# Fitting an antibody to a cassava repeat protein

A histidine at the end of a helix, followed directly by a glutamate and an aspartate, marks this site on the pentacotripeptide-repeat region of a PRORP domain-containing protein from cassava (Manihot esculenta). The binder is an antibody Fv. Every structure and outcome here is a model's prediction, untested by experiment.

Target: MEESQLKPDLVTYSILINGMCKAGKINDAKELFSSLFENGLQPDVYVYSTIMKGLCQQGLMDEAYKVFKDMEKVGCLPNNCCYNIIIQGFLKHEDLPKASELIIEMVDKGFSADAATTELVVHLSLNNDLILRLLKVLARI

Starting design: VH: EVQLQQSGAELVKPGASVKLSCTASGFTFTSKPIHWVKQRPEQGLEWIGRINPKGGYTKYDPKFQGKATITADTSSNTAYLQLSSLTSEDTAVYYCARLSSGYYWGQGTTLTVSS VL: DIVLTQSQKFMSTSVGDRVSVTCKASQNLFFFLAWYQQKPGQSPKALIYSADSRHSGVPDRFTGSGSGTDFTLTISNVQSEDLAEYFCQQLSQYPFTFGGGTKLEIK

Computed backbone of the complex, before any changes:
């Protein structure tokens, strides 16, 4: 029996969605994400993380946060990577109240800031008046 | 130098809508949120909401949801505050502001709602 | 919503004096508090950010202090041009509420 042509699987969708996000083709990425459900697949944490990151990069923070909340609803629990992606998105958009809320939530669940999140906080601290706000929040955690 | 130039005074009738503008210069418009603040003599300063011009991400005080709509046009470096179904309670001075990396306020726009 | 209370609405002082304007929050703000000066007919001018950090160009006679729920703006060596209203604003939680203001009169 020769190997049949491969059905699209989650790995294939993840690669394609990531490629579209990196190319700045966020609408194409969202269309691929939707077609995953039409083909009877459920996204894993990697697919969710990928589309969230793409949405954040395009400034679509409401959509990114909805994806983050929706994955909890369907039982695909956000991991450390998911928290760091969404926190970085809110930090880059200077939504300090939301970023602080999510940092506290992340720590309460036993997760922590990754190197990219830490670098971003340091960078913001060195280059604008957010330094005391961010450092004071992180010092409490 | 950072500047926020606001549109001129408005005199409007109750029930109408108005759209106030705030044009930014001296910084990358898409890199900073623009905030809107209402000021009345007896009520003081009230924060209305903010927008990130890239992507149009907004946050509002719940008291202004349904009343205020904040938008931005990145091609003209302009943020807008639209106020609907105007009443005498909407008579105020409205400011736009940048509240990070230095705090900068526009000169204010006076809105008068009068029959 | 976080309530900011400036208990004194009016203060009177003389040139050369030292005055303190207080702002009390209904919840812990950590350091997310700003102070503004507003003169009649003008937009607010930022004096202090992050409770105790002076904006560029603000005279060193303006000093912010406090954290948590109790904050103070101190004006040393008051000058005649300091005739204004002073407001605090919290930037800890949406909505970003303001204090009711304190009007400083100079004799």
């Amino acid at each position: 029996m020769e190997e049949s042509q491969l059905k699209p699987d989650l790995v294939t969708y993840s690669i394609l969605i990531n490629g579209m996000c990196k190319a700045g083709k966020i609408n194409d990425a969202k269309e691929l994400f939707s077609s995953l459900f039409e083909n009877g697949l459920q996204p894993d944490v990697y697919v969710y993380s990928t589309i969230m990151k793409g949405l954040c990069q395009q400034g679509l923070m409401d959509e990114a946060y909805k994806v983050f909340k929706d994955m909890e609803k369907v039982g695909c629990l956000p991991n450390n990577c998911c928290y760091n992606i969404i926190i970085q998105g809110f930090l880059k958009h200077e939504d300090l109240p939301k970023a602080s809320e999510l940092i506290i939530e992340m720590v309460d669940k036993g997760f922590s800031a990754d190197a990219a999140t830490t670098e971003l906080v340091v960078h913001l601290s060195l280059n604008n008046d957010l330094i005391l706000r961010l450092l004071k929040v992180l010092a409490r955690i | 130098e950072v500047q926020l130039q606001q549109s001129g005074a408005e005199l409007v009738k109750p029930g109408a809508s108005v759209k106030l503008s705030c044009t930014a210069s001296g910084f990358t418009f898409t890199s900073k949120p623009i905030h809107w603040v209402k000021q009345r003599p007896e009520q003081g300063l009230e924060w209305i909401g903010r927008i990130n011009p890239k992507g149009g991400y907004t946050k509002y005080d719940p008291k202004f949801q349904g009343k205020a709509t904040i938008t931005a046009d990145t091609s003209s470096n302009t943020a807008y505050l639209q106020l609907s179904s105007l009443t005498s309670e909407d008579t105020a001075v409205y400011y736009c502001a940048r509240l990070s990396s230095g705090y900068y306020w526009g000169q204010g726009t006076t809105l008068t709602v009068s029959s | 919503d976080i309530v900011l209370t400036q208990s004194q609405k009016f203060m009177s002082t003389s040139v050369g004096d030292r005055v303190s304007v207080t702002c009390k929050a209904s919840q812990n703000l950590f350091f997310f508090l700003a102070w503004y000066q507003q003169k009649p007919g003008q937009s607010p001018k930022a004096l202090i950010y992050s409770a105790d950090s002076r904006h560029s160009g603000v005279p060193d006679r303006f000093t912010g202090s406090g954290s948590g729920t109790d904050f103070t703006l101190t004006i040393s060596n008051v000058q005649s041009e300091d005739l204004a209203e002073y407001f605090c604003q919290q930037l800890s939680q949406y909505p970003f509420t303001f204090g009711g203001g304190t009007k400083l009169e100079i004799k």

Numbering runs sequentially along each chain. HC and LC mark the binder's heavy and light chains, and unmarked residues belong to the target. At the start, the HC gathers around H93, E94 and D95, while the LC reaches P97 and the stretch from D129 to R140. Each round is compared with the baseline, the best design so far.

## Round 1: HC P33A, N52H

What do HC P33A in CDR-H1 and HC N52H in CDR-H2 do together? The design ranks better and becomes the baseline. Proline packed against E94; alanine, which has the backbone NH that proline lacks, makes a backbone hydrogen bond to it. Histidine keeps asparagine's packing on H93 but loses its bond to that residue's backbone. LC F31 also gains contact with L130. Neither change can be credited alone.

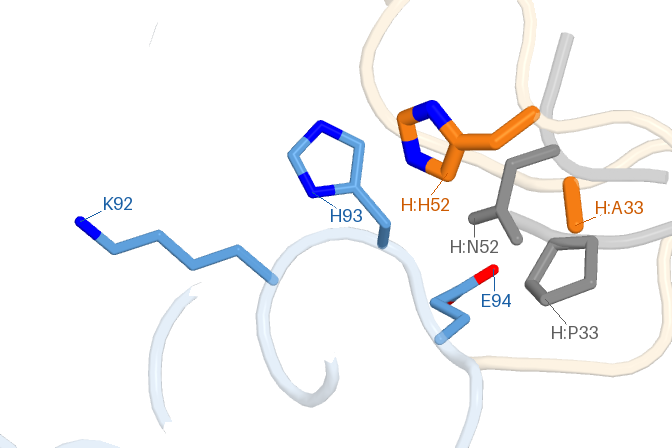
HC P33A and N52H near K92, H93 and E94, with old side chains gray, new ones orange and the target blue. Only one of the repeated predictions is pictured each time, with dashes for its possible hydrogen bonds; a bond that most other predictions lack is treated as absent in the text.

## Round 2: HC S100D, LC Y94L

How about HC S100D in CDR-H3 with LC Y94L in CDR-L3? This pair ranks far worse, and the model cannot place it reliably. The serine hydrogen-bonded to E94, which an aspartate might repel. The tyrosine packed on D95 and P97 and hydrogen-bonded to D95, a bond leucine's side chain cannot make.

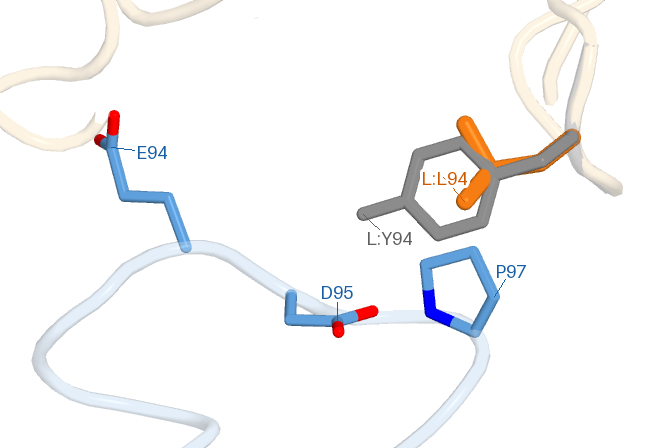
LC Y94L overlaid on the baseline pose, beside E94, D95 and P97.

## Round 3: HC H52N, K54T, S101V

What if HC H52N and K54T in CDR-H2 join HC S101V in CDR-H3? The modelled interaction gets much weaker. Asparagine regains its bond to the H93 backbone, threonine only grazes the target as lysine did, and valine packs on N127 where serine had no stable partner. These contacts do not explain the drop.

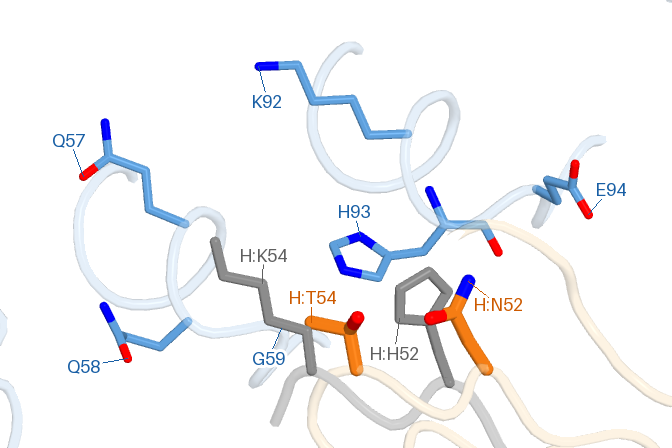
HC H52N and K54T near Q58, G59 and H93.

## Round 4: HC H52E, LC Q93L

Where does HC H52E lead, paired with LC Q93L in CDR-L3? It ranks far lower, with no dependable pose. Glutamate replaces the ring that lay against H93 and may bring negative charge too near E94 and D95. The LC glutamine had only brushed P97.

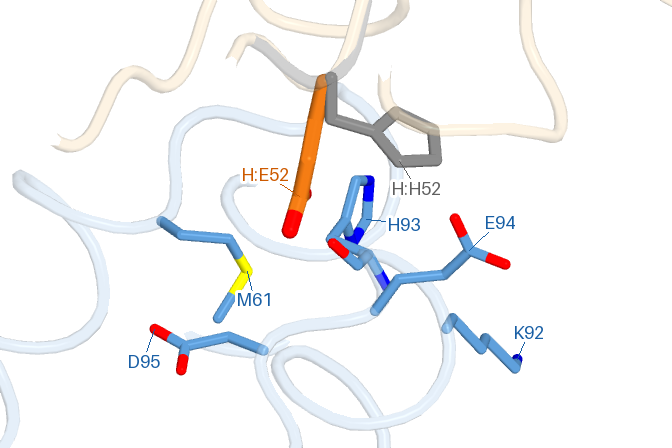
HC H52E overlaid on the baseline pose, near H93, E94 and D95.

## Round 5: HC H52L, LC F30Y

And HC H52L, with LC F30Y in CDR-L1? The design is predicted to bind much worse, and its placement is uncertain. Leucine may suit H93 less well than a flat, polar ring does. The phenylalanine had no steady contact in the baseline, but the tyrosine's effect is not isolated.

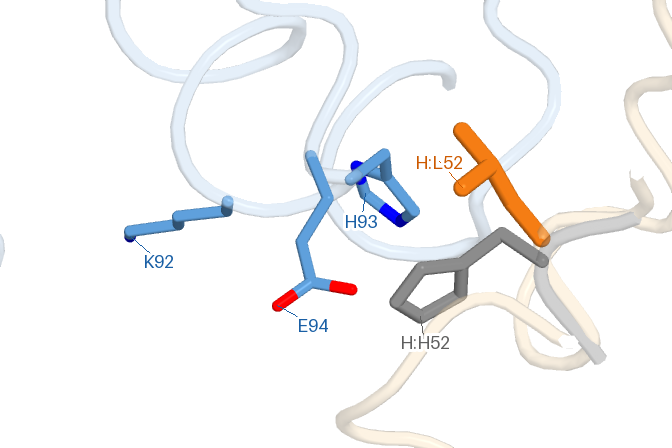
HC H52L overlaid on the baseline pose, beside K92, H93 and E94.

## Round 6: HC S31N, G55E, LC F30Y

What happens when LC F30Y accompanies HC S31N in CDR-H1 and HC G55E in CDR-H2? The set is predicted to be strongly deleterious, leaving no trustworthy pose. The serine only skimmed E94, and the glycine Q58, G59 and L60. Glycine may still matter by letting its loop turn tightly.

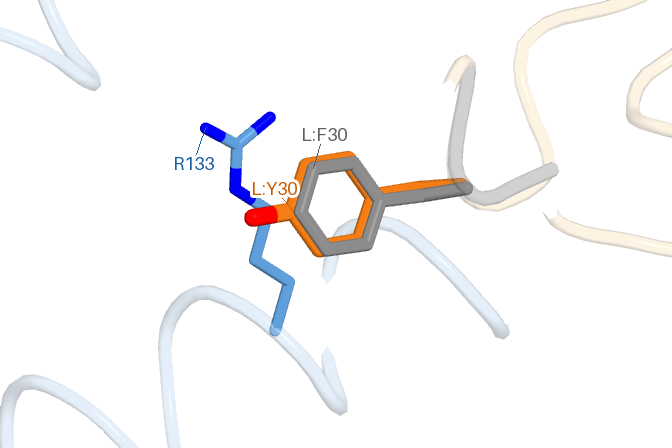
LC F30Y overlaid on the baseline pose, near R133.

## Round 7: HC S31D, S100W, LC Y94S

How do HC S31D, HC S100W and LC Y94S fare? They rank far worse, and the model settles on no clear arrangement. Aspartate could repel nearby E94, while tryptophan puts bulk where a small hydroxyl bonded to it. Serine is probably too short to cover D95 and P97 as tyrosine did.

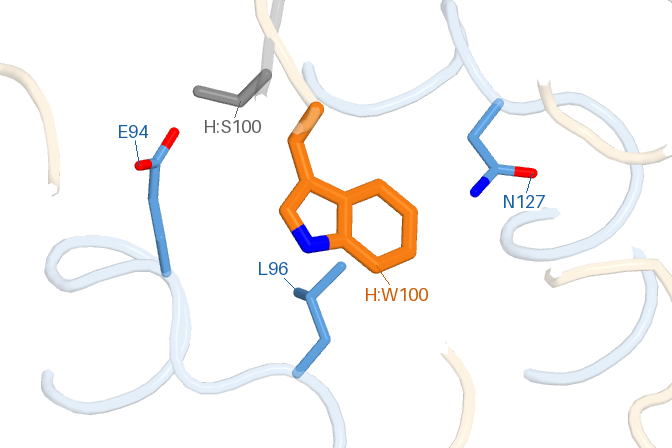
HC S100W overlaid on the baseline pose, near E94, L96 and N127.

## Round 8: HC H52L, G55S

What comes of combining HC H52L and G55S within CDR-H2? The modelled interaction weakens sharply and the pose is unresolved. The ring against H93 goes, along with the glycine beside G59. Leucine has now ranked poorly with different partners, which casts suspicion on it without isolating it.

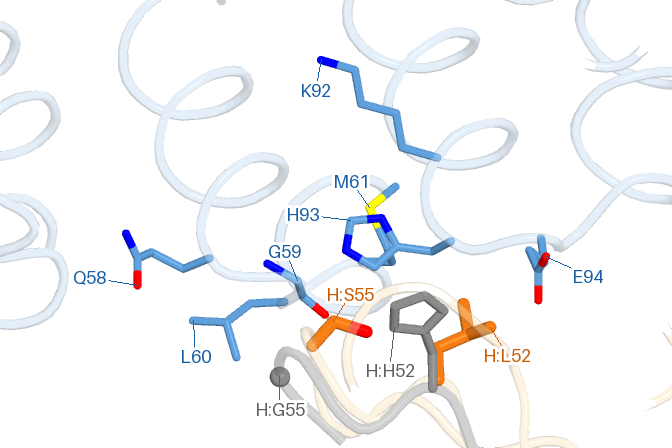
HC H52L and G55S overlaid on the baseline pose, near Q58, G59 and H93.

## Round 9: HC S31W, A33L, Y57R

Suppose HC S31W and A33L in CDR-H1 come with HC Y57R in CDR-H2? The variant ranks far lower and cannot be positioned with confidence. Tyrosine packed across M61, D62, F90 and D95 and hydrogen-bonded to D95. Arginine might complement the acids, but probably fits that surface less well. The enlarged CDR-H1 side chains could also crowd E94.

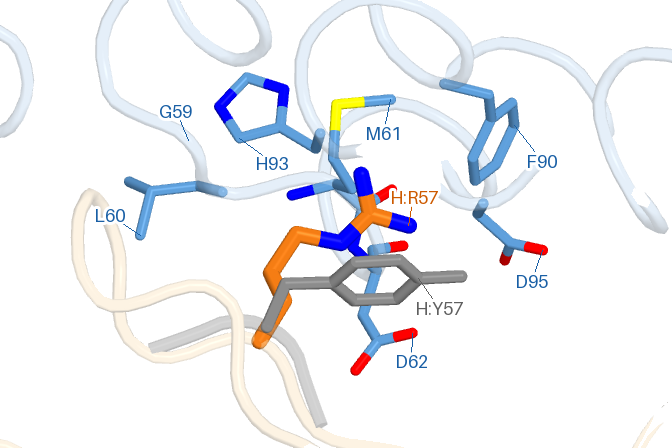
HC Y57R overlaid on the baseline pose, among M61, D62, F90 and D95.

## Round 10: HC S31H, G55Y, LC Q93L

What of HC S31H, HC G55Y and LC Q93L? Predicted binding is much worse, without a reliable pose. All the original residues touched the target only lightly, so lost contacts explain little. Tyrosine in place of glycine may strain the loop or crowd Q58 to L60.

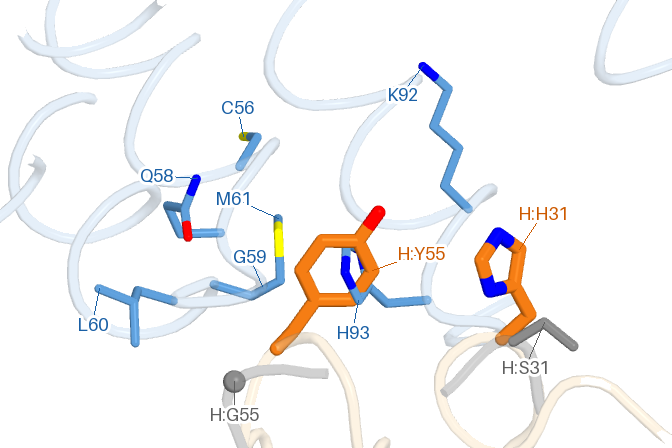
HC G55Y and S31H overlaid on the baseline pose, with Q58, G59, L60 and H93.

## Round 11: HC K32P, LC F32M, Y94H

How does the design respond to HC K32P and LC F32M, each in its chain's first CDR, plus LC Y94H? It ranks far worse, and its docking is uncertain. Proline cannot keep lysine's salt bridge to E94, and histidine may not reach D95 as tyrosine did. Methionine replaces a ring that rested on L130.

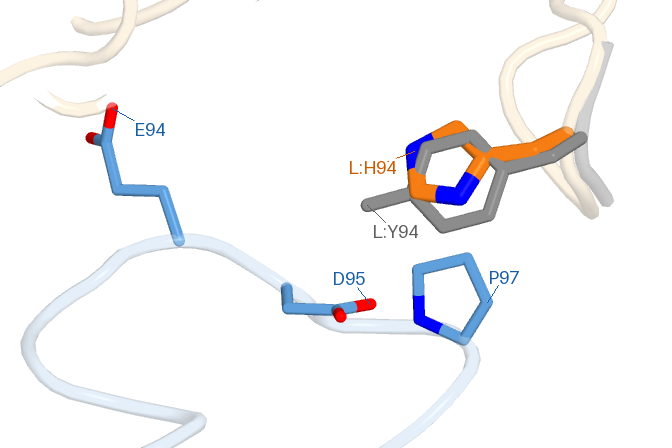
LC Y94H overlaid on the baseline pose, beside E94, D95 and P97.

## Round 12: LC F31N, S50N, S92W

What follows from LC F31N, S50N and S92W, one in each LC loop? The modelled interaction gets stronger, and this becomes the baseline. LC N31 packs on L132, whereas phenylalanine lay on L130. LC N50 turns a glancing contact with D129 into packing and a hydrogen bond to its backbone. LC W92 lies against R133, where serine had only brushed P97. An indole suits arginine's flat, charged group, though the gain belongs to the whole set.

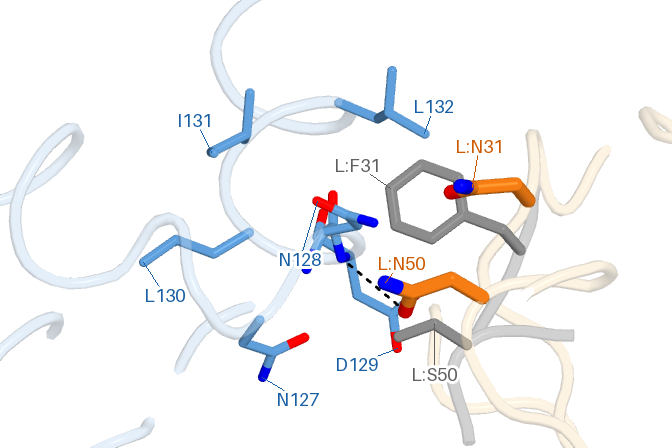
LC F31N and S50N near D129, L130 and L132.

## Round 13: HC G55S, LC L91Y, F96I

What does HC G55S do alongside LC L91Y and F96I in CDR-L3? The design ranks far lower. Serine gains a hydrogen bond to H93, but isoleucine loses phenylalanine's packing on P97. Tyrosine, replacing a leucine without steady contacts, merely grazes that proline. The pose shifts: HC Y57 loses D62 and gains H93, while LC F32 meets the target's S100 and N128. The new bond apparently cannot offset the rearrangement.

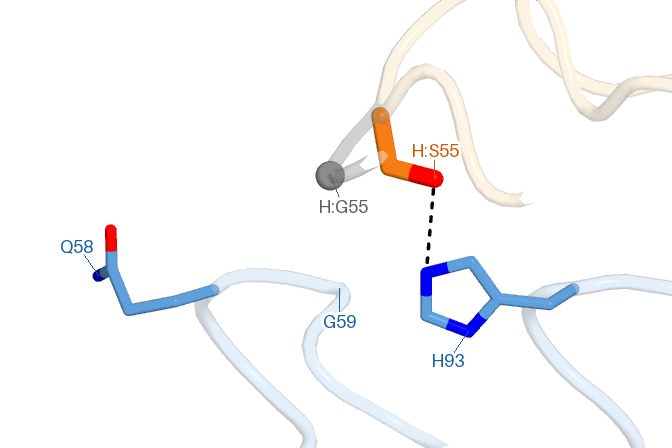
HC G55S near Q58, G59 and H93.

## Round 14: HC A33N, H52N, LC F30Q

And if the changes are HC A33N, HC H52N and LC F30Q? They are predicted to be strongly deleterious, and no convincing pose emerges. Alanine packed on E94 as well as bonding to it, so a larger residue may fit poorly. The ring against H93 is removed too, while the LC phenylalanine had no stable contact to lose.

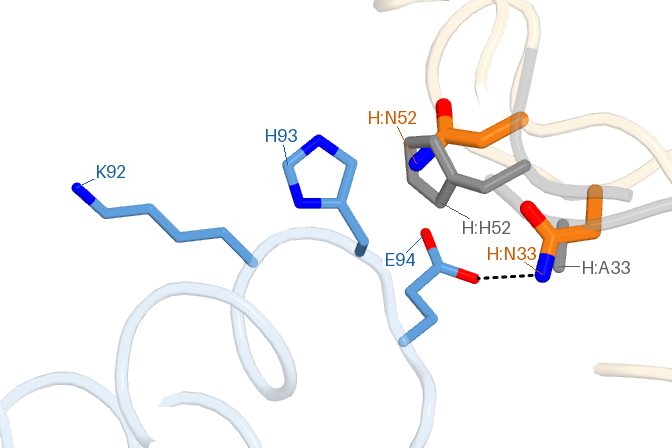
HC H52N and A33N overlaid on the baseline pose, beside K92, H93 and E94.

## Round 15: HC K54N, LC F30Q, F32A

How does LC F30Q fare with HC K54N and, in CDR-L1, LC F32A? The design is predicted to bind better and becomes the baseline. HC N54 hydrogen-bonds to H93, which lysine only skimmed. LC Q30 packs on R133, while alanine gives up phenylalanine's packing on L132 and R133 and just grazes L130. The smaller residue may let neighbors settle closer: HC S101 gains a backbone hydrogen bond to D129, and framework residue LC Y49 packs on and bonds to N128.

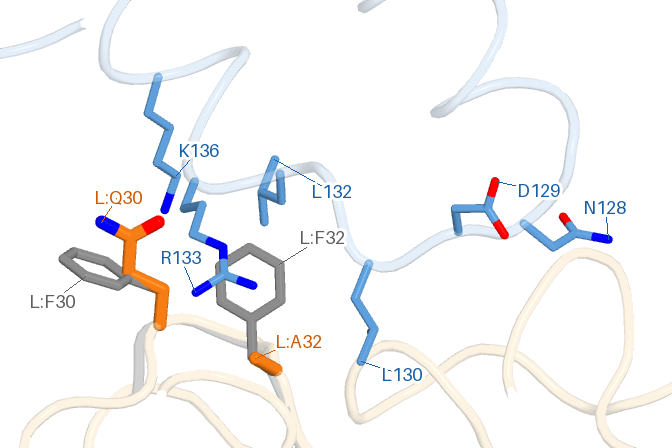
LC F32A and F30Q near L130, L132 and R133.

## What this target wants

The best design carries the changes from rounds 1, 12 and 15. It ranks far better than the start, with a confidently predicted interface.

Final design: VH: EVQLQQSGAELVKPGASVKLSCTASGFTFTSKAIHWVKQRPEQGLEWIGRIHPNGGYTKYDPKFQGKATITADTSSNTAYLQLSSLTSEDTAVYYCARLSSGYYWGQGTTLTVSS VL: DIVLTQSQKFMSTSVGDRVSVTCKASQNLQNALAWYQQKPGQSPKALIYNADSRHSGVPDRFTGSGSGTDFTLTISNVQSEDLAEYFCQQLWQYPFTFGGGTKLEIK

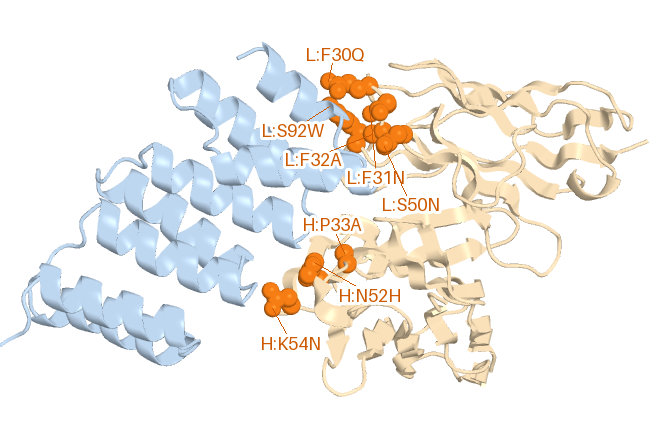
The final complex, target pale blue and binder pale orange, with changed side chains as orange spheres.

Around H93 and E94, the predictions favor a small residue with a backbone NH at HC 33, a histidine ring at HC 52, and hydrogen-bonding side chains at HC R50, N54 and S100. Around D95 and P97 they favor aromatics: HC Y57 and LC Y94 supply both packing and bonds to D95, while LC F96 covers the proline. Along N128 to R133, they favor amides at LC 30, 31 and 50 and alanine at LC 32, with LC Y49 on N128, LC L91 on L130 and LC W92 on R133.

The predictions argue against acids or bulk near E94, replacing the aromatics around D95 and P97, and giving up HC H52 or G55. Because changes always came in groups, these preferences remain inferences about individual positions.